# Shaping an antibody against a glutaredoxin domain

The target is a glutaredoxin domain-containing protein from Chloroflexota: MTQPTSEIVMYTHPDCPFSAAAKMDYRRNKTPYTEIDLGQQPEKIPELTALTNGERITPVIVEGSQVTIGFKGQY

The starting binder is an antibody Fv: VH: QVQLVQSGAEVKKPGASVKVSCKASGYTSTKYKFEWVRQAPRQGLEWMGEIAGYWHSVRLNQKFKDRVTMTRDTSTSTVYMELSSLRSEDTAVYYCARYDGDFEDVYWGQGTLVTVSS VL: DIVMTQTPLSLSVTPGQPASISCRSSQSLLHPNGFVLLYWYLHKPGQPPQLLIYEATKRASGVPDRFSGSGSGTDFTLKISRVEAEDVGVYYCMQILQLPKTFGGGTKVEIK

Predicted complex (target, then binder):
């Protein structure tokens, strides 16, 4: 089983509707990603805030060096 | 179905503060982001800021950052925008808006007229 | 701040005729991930604003297909293929790429 050529990591929260929208969109487009659910792993919130200049925002989507804050401009 | 009901019109003197409420009714969750937009008479729309749902983080237009406070009361499903040190140019209709997680739907309050009489 | 410039300031249109509204941004609204972060709103008198177009080209829920958006980068267009009486109001483009989110100055559309 080969891994995707580009790893996508999505930081989400179960109570964030934009996180839900992002996951649904990636699922519909069959775009693989690794989810970091901050409801299940709150200890990873410092990873999130390191990507957002200290702000608690979801979703955050990381692909290589590219960091996208929010989903389609909403967070 | 979601309705956003804003507090009623207010008349204020320069230097005072105003706090506009926006209550979500029907089935709605406090986890949604709310934004505030205003329109002065004969002017365009102006984005004032937003309060995130789950994280409650607030992002403000720097034009207002020292004068605007945005808060949420989860027990009443109500968000607030407070504007202090009012000036005559703050006379405007103030709107709250809630975005669905699906970007195709936006719910708006009916607007609140704030008049600042000099 | 990203400046949004709309032209024309107003349009007077015979019902059934097309209308075209231009919006230019002071810098590109293309995010590196490929999304174009440009919205169009209609503000009718006595009503709150309503979203017409998101991501420059996509119609929001319930928006008739006579409305279409186009453009990328810094130049954007909203077209109404056949203007109806209910389309009267002020149209705004809005960028959401950078904070503060900013609107264009508006284009008033009137019948006749």
């Amino acid at each position: 089983m080969t891994q995707p050529t580009s790893e996508i990591v999505m930081y989400t929260h179960p109570d964030c509707p934009f996180s839900a929208a992002a996951k649904m969109d990636y699922r519909r487009n069959k775009t693989p990603y690794t989810e970091i659910d901050l409801g299940q792993q709150p200890e990873k919130i410092p990873e999130l805030t390191a990507l957002t200049n200290g702000e608690r925002i979801t979703p955050v989507i990381v692909e290589g060096s590219q960091v996208t804050i929010g989903f389609k401009g909403q967070y | 179905q979601v309705q956003l009901v804003q507090s009623g019109a207010e008349v204020k003197k320069p230097g005072a503060s105003v706090k506009v409420s926006c209550k979500a009714s029907g089935y709605t969750s406090t986890k949604y982001k709310f934004e505030w937009v205003r329109q002065a008479p004969r002017q365009g729309l102006e984005w004032m800021g937003e309060i995130a749902g789950y994280w409650h983080s607030v992002r403000l237009n720097q034009k207002f950052k020292d004068r605007v406070t945005m808060t949420r009361d989860t027990s009443t499903s109500t968000v607030y925008m407070e504007l202090s040190s009012l000036r005559s140019e703050d006379t405007a209709v103030y709107y709250c808006a809630r975005y669905d997680g699906d970007f195709e739907d936006v719910y708006w309050g009916q607007g609140t007229l704030v008049t600042v009489s000099s | 701040d990203i400046v949004m410039t709309q032209t024309p300031l107003s349009l007077s249109v015979t019902p059934g005729q097309p209308a075209s509204i231009s919006c230019r941004s002071s810098q590109s609204l293309l995010h590196p991930n490929g999304f174009v972060l440009l919205y169009w709103y209609l503000h009718k008198p006595g009503q709150p604003p309503q979203l017409l177009i998101y991501e420059a080209t996509k119609r929001a829920s319930g928006v008739p297909d006579r409305f279409s958006g186009s453009g990328s980068g810094t130049d954007f267009t909203l077209k109404i293929s056949r203007v109806e009486a209910e389309d009267v109001g002020v149209y705004y483009c809005m960028q959401i790429l950078q904070l503060p989110k900013t609107f264009g100055g508006g284009t008033k559309v009137e019948i006749k």

Binder residues are marked HC (heavy chain) or LC (light chain), and unmarked residues belong to the target. Numbering is sequential along each chain. All structures and effects on binding here are computed, not measured.

In the starting model, HC CDR2 covers the target's His13 and Arg56 to Thr58, while HC CDR3 lies against Phe18 and the tail running from Phe71 to Tyr75. The light chain meets Thr68 and Lys72.

## Around the target's Phe18 and tail

What does HC G101P do to the starting design? Result: it is predicted to strengthen binding and becomes the current lead. Glycine only grazes Ala21, and proline also brushes Pro17 and Phe18. With contacts this light, the benefit may come from stiffening the loop, or from the contacts HC Glu50 and HC Ala52 gain with Tyr75.

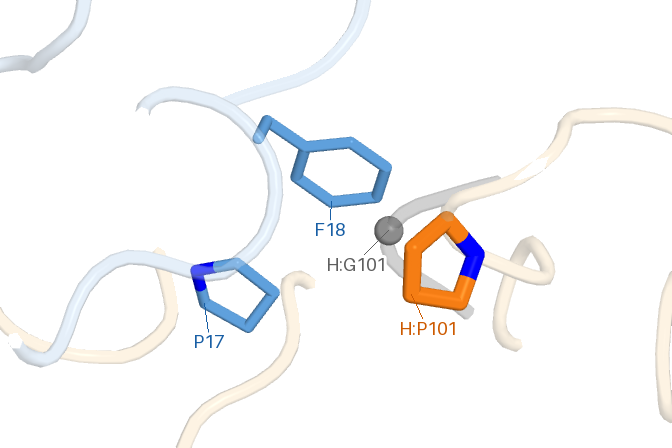
HC G101P beside Pro17 and Phe18, with the old side chain gray, the new one orange and target residues blue. Dashes in these pictures mark polar contacts in a single prediction; the text follows the consensus of the predictions, so the two can differ.

How does LC F35H fare? Result: binding is predicted to weaken sharply. Phenylalanine rests against Phe71 and Lys72, whereas histidine keeps Lys72 and hydrogen-bonds to Asp25. HC Phe103 also loses Phe18, Phe71 and Lys72, suggesting that the polar bond cannot repay a disrupted aromatic cluster.

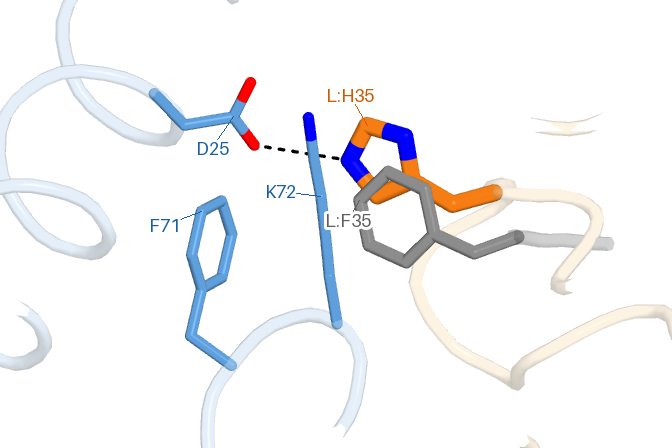
LC F35H with the target's Asp25, Phe71 and Lys72.

What about reversing a charge with HC E50R? Result: the replacement is predicted to be harmful. Both residues touch Tyr75, but arginine's hydrogen bond goes to its backbone, and HC Lys33 and HC Ala52 stop packing against it. A longer, positive side chain may unsettle this group.

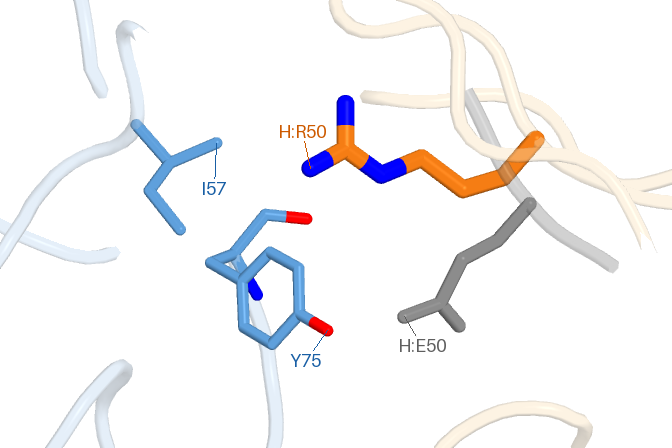
HC E50R with the target's Ile57 and Tyr75.

What follows from HC E50K + F103L? Result: the pair is predicted to weaken binding greatly. Lysine, like arginine, bonds to the Tyr75 backbone. Leucine keeps no lasting contact where phenylalanine meets Phe18, Phe71, Lys72 and Gln74. Losing the ring probably matters, though this trial does not isolate it.

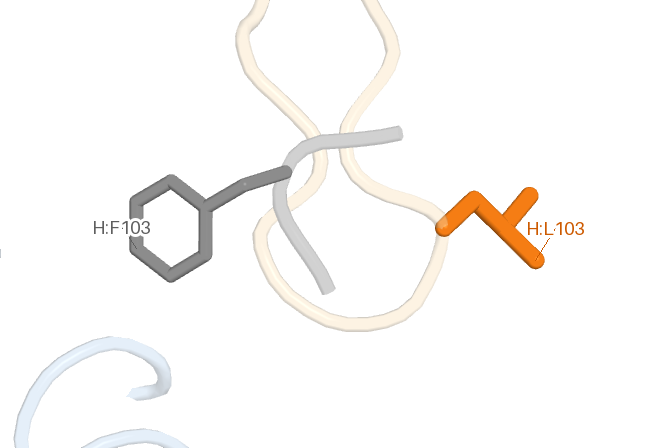
HC F103L, with the old binder laid onto the new pose.

Does HC D100V + LC F35Q change the picture? Result: it is predicted to be very harmful. HC position 100 only skims Phe18 either way. Glutamine trades packing on Phe71 and Lys72 for a bond to the Ile69 backbone, and HC Phe103 loses Phe18 and Phe71. As with histidine, a polar replacement seems to loosen the aromatic cluster.

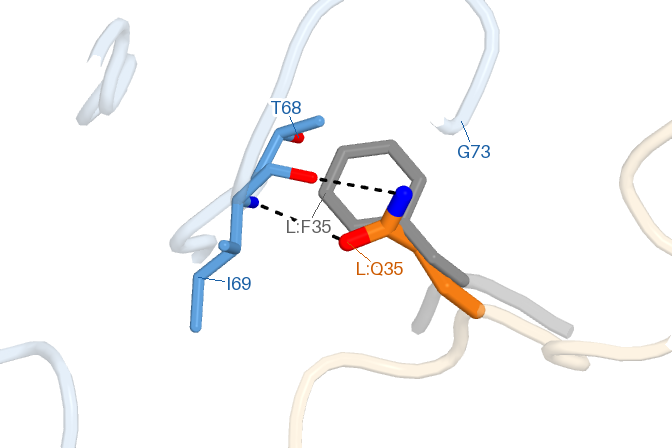
LC F35Q near the target's Thr68, Ile69 and Gly73, with the old binder laid onto the new pose.

## HC CDR1 and CDR2

What do the methionines of HC Y32M + G53M do? Result: they are predicted to weaken binding. HC Tyr32 leans on Pro17, but neither methionine settles against the target. HC Lys31 also loses a salt bridge to Asp15, and HC Glu50 lets go of Tyr75. Either replacement could be responsible.

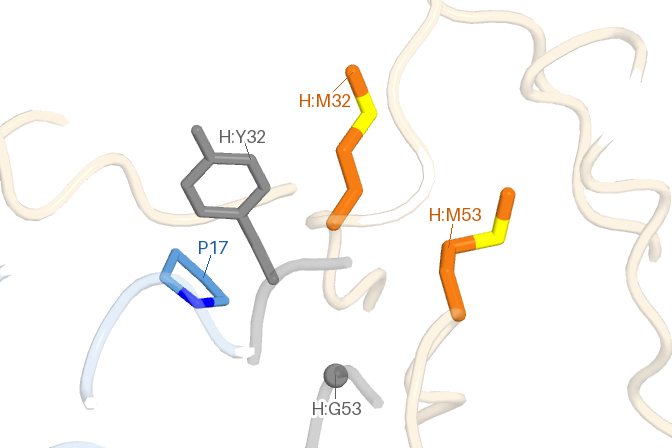
HC Y32M + G53M with the target's Pro17.

How does HC Y54F + R59S compare? Result: this combination is predicted to be harmful. Phenylalanine still lies against His13 and Asp15 but lacks the hydroxyl to bond with His13. The short serine gives up arginine's salt bridge to Glu55 and scarcely reaches Tyr75. Both changes may contribute.

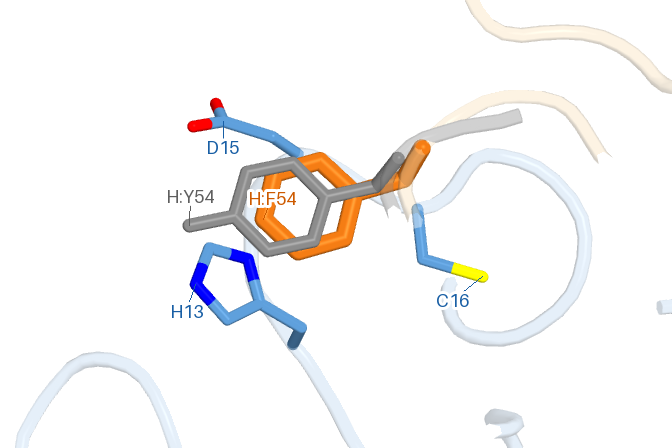
HC Y54F with the target's His13, Asp15 and Cys16.

What happens with the aromatic pair HC K33Y + R59W? Result: binding is predicted to weaken severely. In the current lead, the lysine bonds to Gln74 and the Gly73 backbone, the arginine pairs with Glu55, and both touch Tyr75. The variant cannot be placed reliably, so crowding by the rings is only a guess.

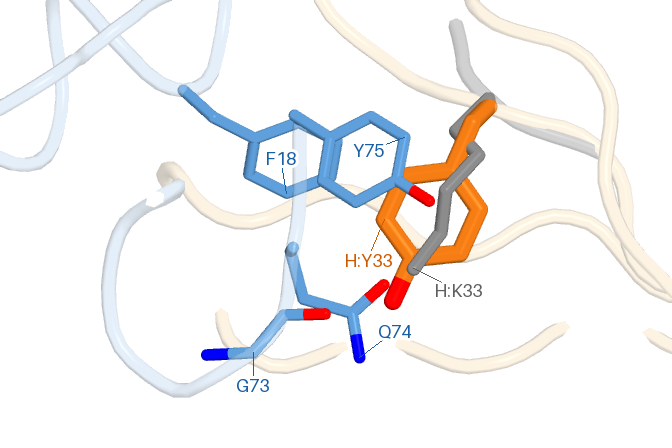
HC K33Y laid onto the earlier design's pose, with the target's Phe18, Gly73, Gln74 and Tyr75.

## LC CDR1 beside the target's Thr68 strand

What is the effect of LC H31Y + N33R? Result: the pair is predicted to be helpful and joins HC G101P in the current lead. Tyrosine keeps histidine's contact with Thr68, adds Lys72 and bonds to the backbone of Gly70 and Lys72. Where asparagine merely brushes the surface, arginine lies along Tyr26 and bonds to Thr31. Greater reach plausibly helps at both positions.

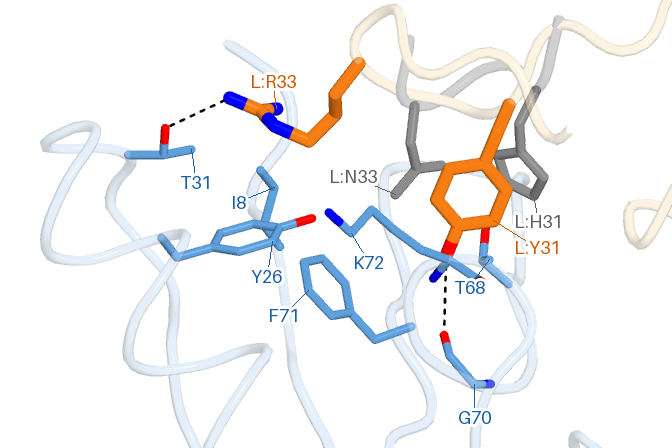
LC H31Y + N33R with target residues including Tyr26, Thr31, Thr68, Gly70 and Lys72.

How do the small polar residues of LC P32T + R33S perform? Result: they are predicted to weaken binding. Threonine hydrogen-bonds to Gln66 and Thr68, which proline only grazes, but serine loses Tyr26 and Thr31. The new bonds apparently cannot offset the loss of arginine's reach or proline's rigidity.

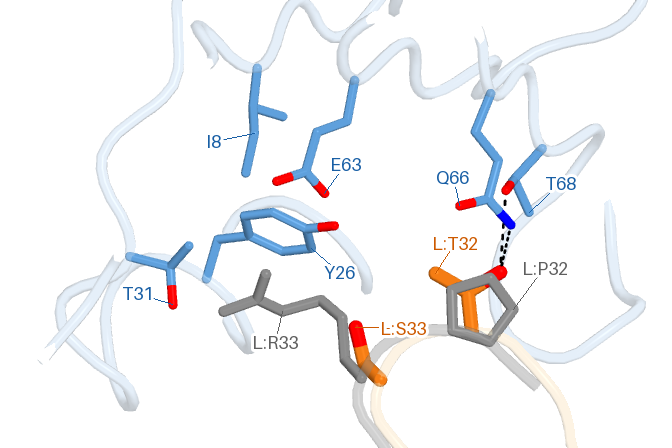
LC P32T + R33S with target residues including Tyr26, Thr31, Gln66 and Thr68.

And LC Y31R on its own? Result: this replacement is predicted to be harmful. Arginine bonds to Gln66, Thr68 and the Val67 backbone, abandoning tyrosine's packing and its bonds to Gly70 and Lys72. A ring tipped with a hydroxyl seems to suit this spot better than a flexible, charged chain.

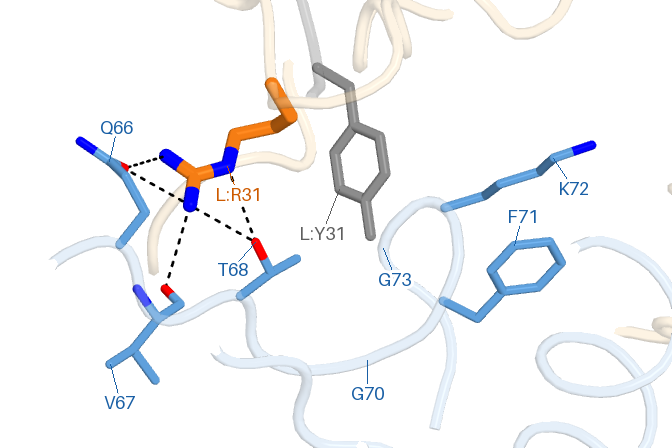
LC Y31R with target residues including Gln66, Val67, Thr68, Gly70 and Lys72.

## Across the heavy-chain surface

What does HC T30S + H56G bring? Result: it is predicted to strengthen binding, and both replacements enter the current lead. Neither position holds a steady target contact before or after, and HC Lys31 stops packing against Asp15. The contacts do not explain the gain, although glycine might let CDR2 bend more comfortably.

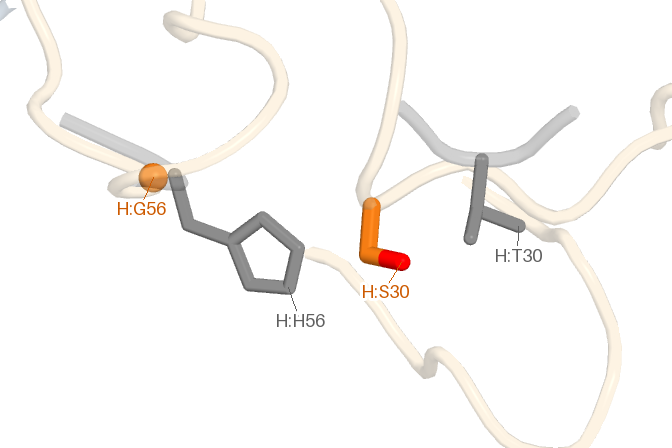
HC T30S + H56G, with no target residue near enough to draw.

Does redistributing bulk with HC A52M + W55Y matter? Result: binding is predicted to weaken. Methionine touches Tyr75 as alanine does, though HC Glu50 loses its hold there. Tyrosine keeps His13 and Arg56 but drops tryptophan's contacts with Leu38, Ile45, Ile57 and Thr58. The smaller ring probably underfills this largely hydrophobic patch.

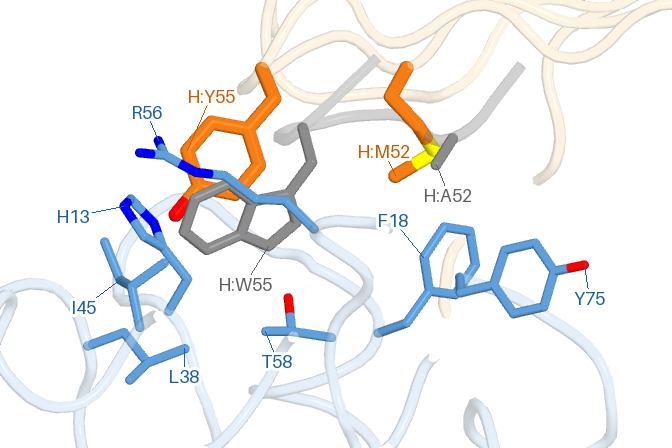
HC A52M + W55Y with target residues including His13, Leu38, Ile45, Arg56, Thr58 and Tyr75.

Where does HC R59N + D100T land? Result: it is predicted to be harmless but no real help, so the current lead stays. Asparagine keeps a hydrogen bond to Tyr75 while losing the Glu55 salt bridge, and threonine loses a faint touch on Phe18. New links from HC Asp102 and HC Glu104 to Lys72 may compensate.

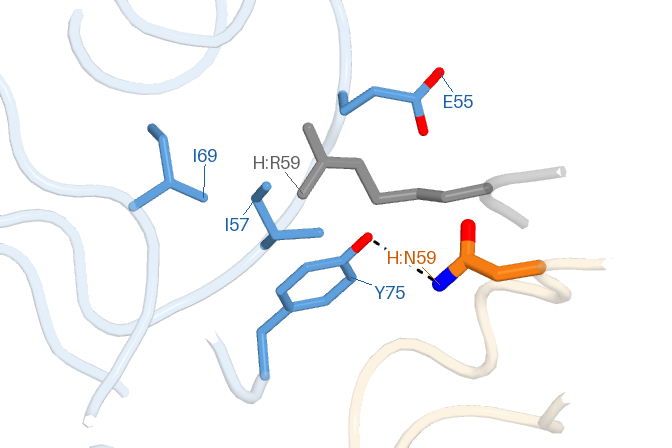
HC R59N with the target's Glu55, Ile57, Ile69 and Tyr75.

What comes of HC E35Q + Y99L? Result: the pair is predicted to be harmful. HC position 35 has no stable target contact in either form. Leucine only skims Gln74, where tyrosine packs, and HC Glu50 and HC Ala52 lose Tyr75. The missing ring may be the cause, but an indirect effect of the glutamine is also possible.

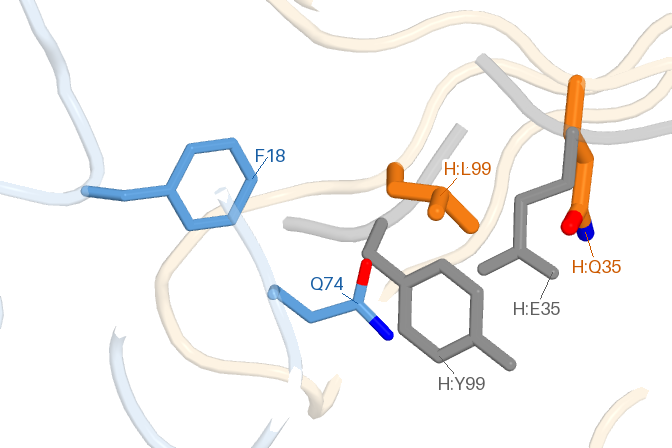
HC E35Q + Y99L with the target's Phe18 and Gln74.

## The whole interface

The best design overall carries HC T30S + H56G + G101P and LC H31Y + N33R: VH: QVQLVQSGAEVKKPGASVKVSCKASGYTSSKYKFEWVRQAPRQGLEWMGEIAGYWGSVRLNQKFKDRVTMTRDTSTSTVYMELSSLRSEDTAVYYCARYDPDFEDVYWGQGTLVTVSS VL: DIVMTQTPLSLSVTPGQPASISCRSSQSLLYPRGFVLLYWYLHKPGQPPQLLIYEATKRASGVPDRFSGSGSGTDFTLKISRVEAEDVGVYYCMQILQLPKTFGGGTKVEIK

It is predicted to bind far better than the starting design, with moderate confidence in the modelled interface.

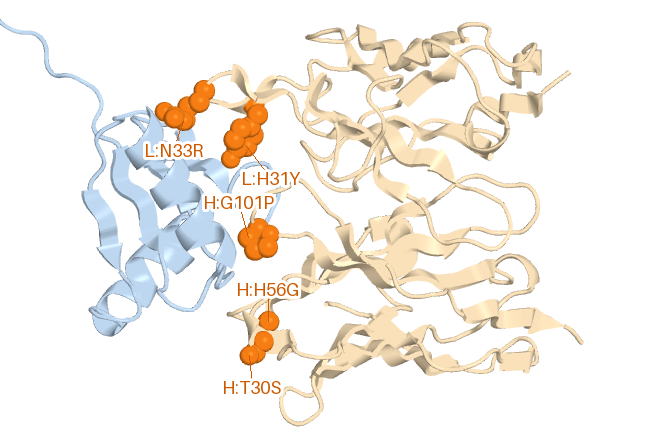
The final complex, with the target pale blue, the binder pale orange and side chains that differ from the start as orange spheres.

The predictions favor an interface built on aromatic side chains. HC Trp55 spans the patch around the target's Leu38, Ile45 and Ile57, HC Phe103 and LC Phe35 gather around Phe71 and Lys72, and HC Tyr32 and HC Tyr99 cover Pro17 and Gln74. Tyrosines at HC 54 and LC 31 combine packing with hydrogen bonds, to His13 and the tail's backbone respectively.

Around these rings, the models favor HC Lys33 and HC Glu50 holding Gln74 and Tyr75, LC Glu55 pairing with Lys72, and a long LC Arg33 reaching Asp25, Tyr26 and Thr31. Proline at HC 101 and the combination of HC Ser30 and HC Gly56 suggest that loop shape matters too. The predictions argue against a positive charge at HC 50, polar residues at LC 35, bulky rings at HC 33 and HC 59 together, and giving up aromatic packing to gain a hydrogen bond.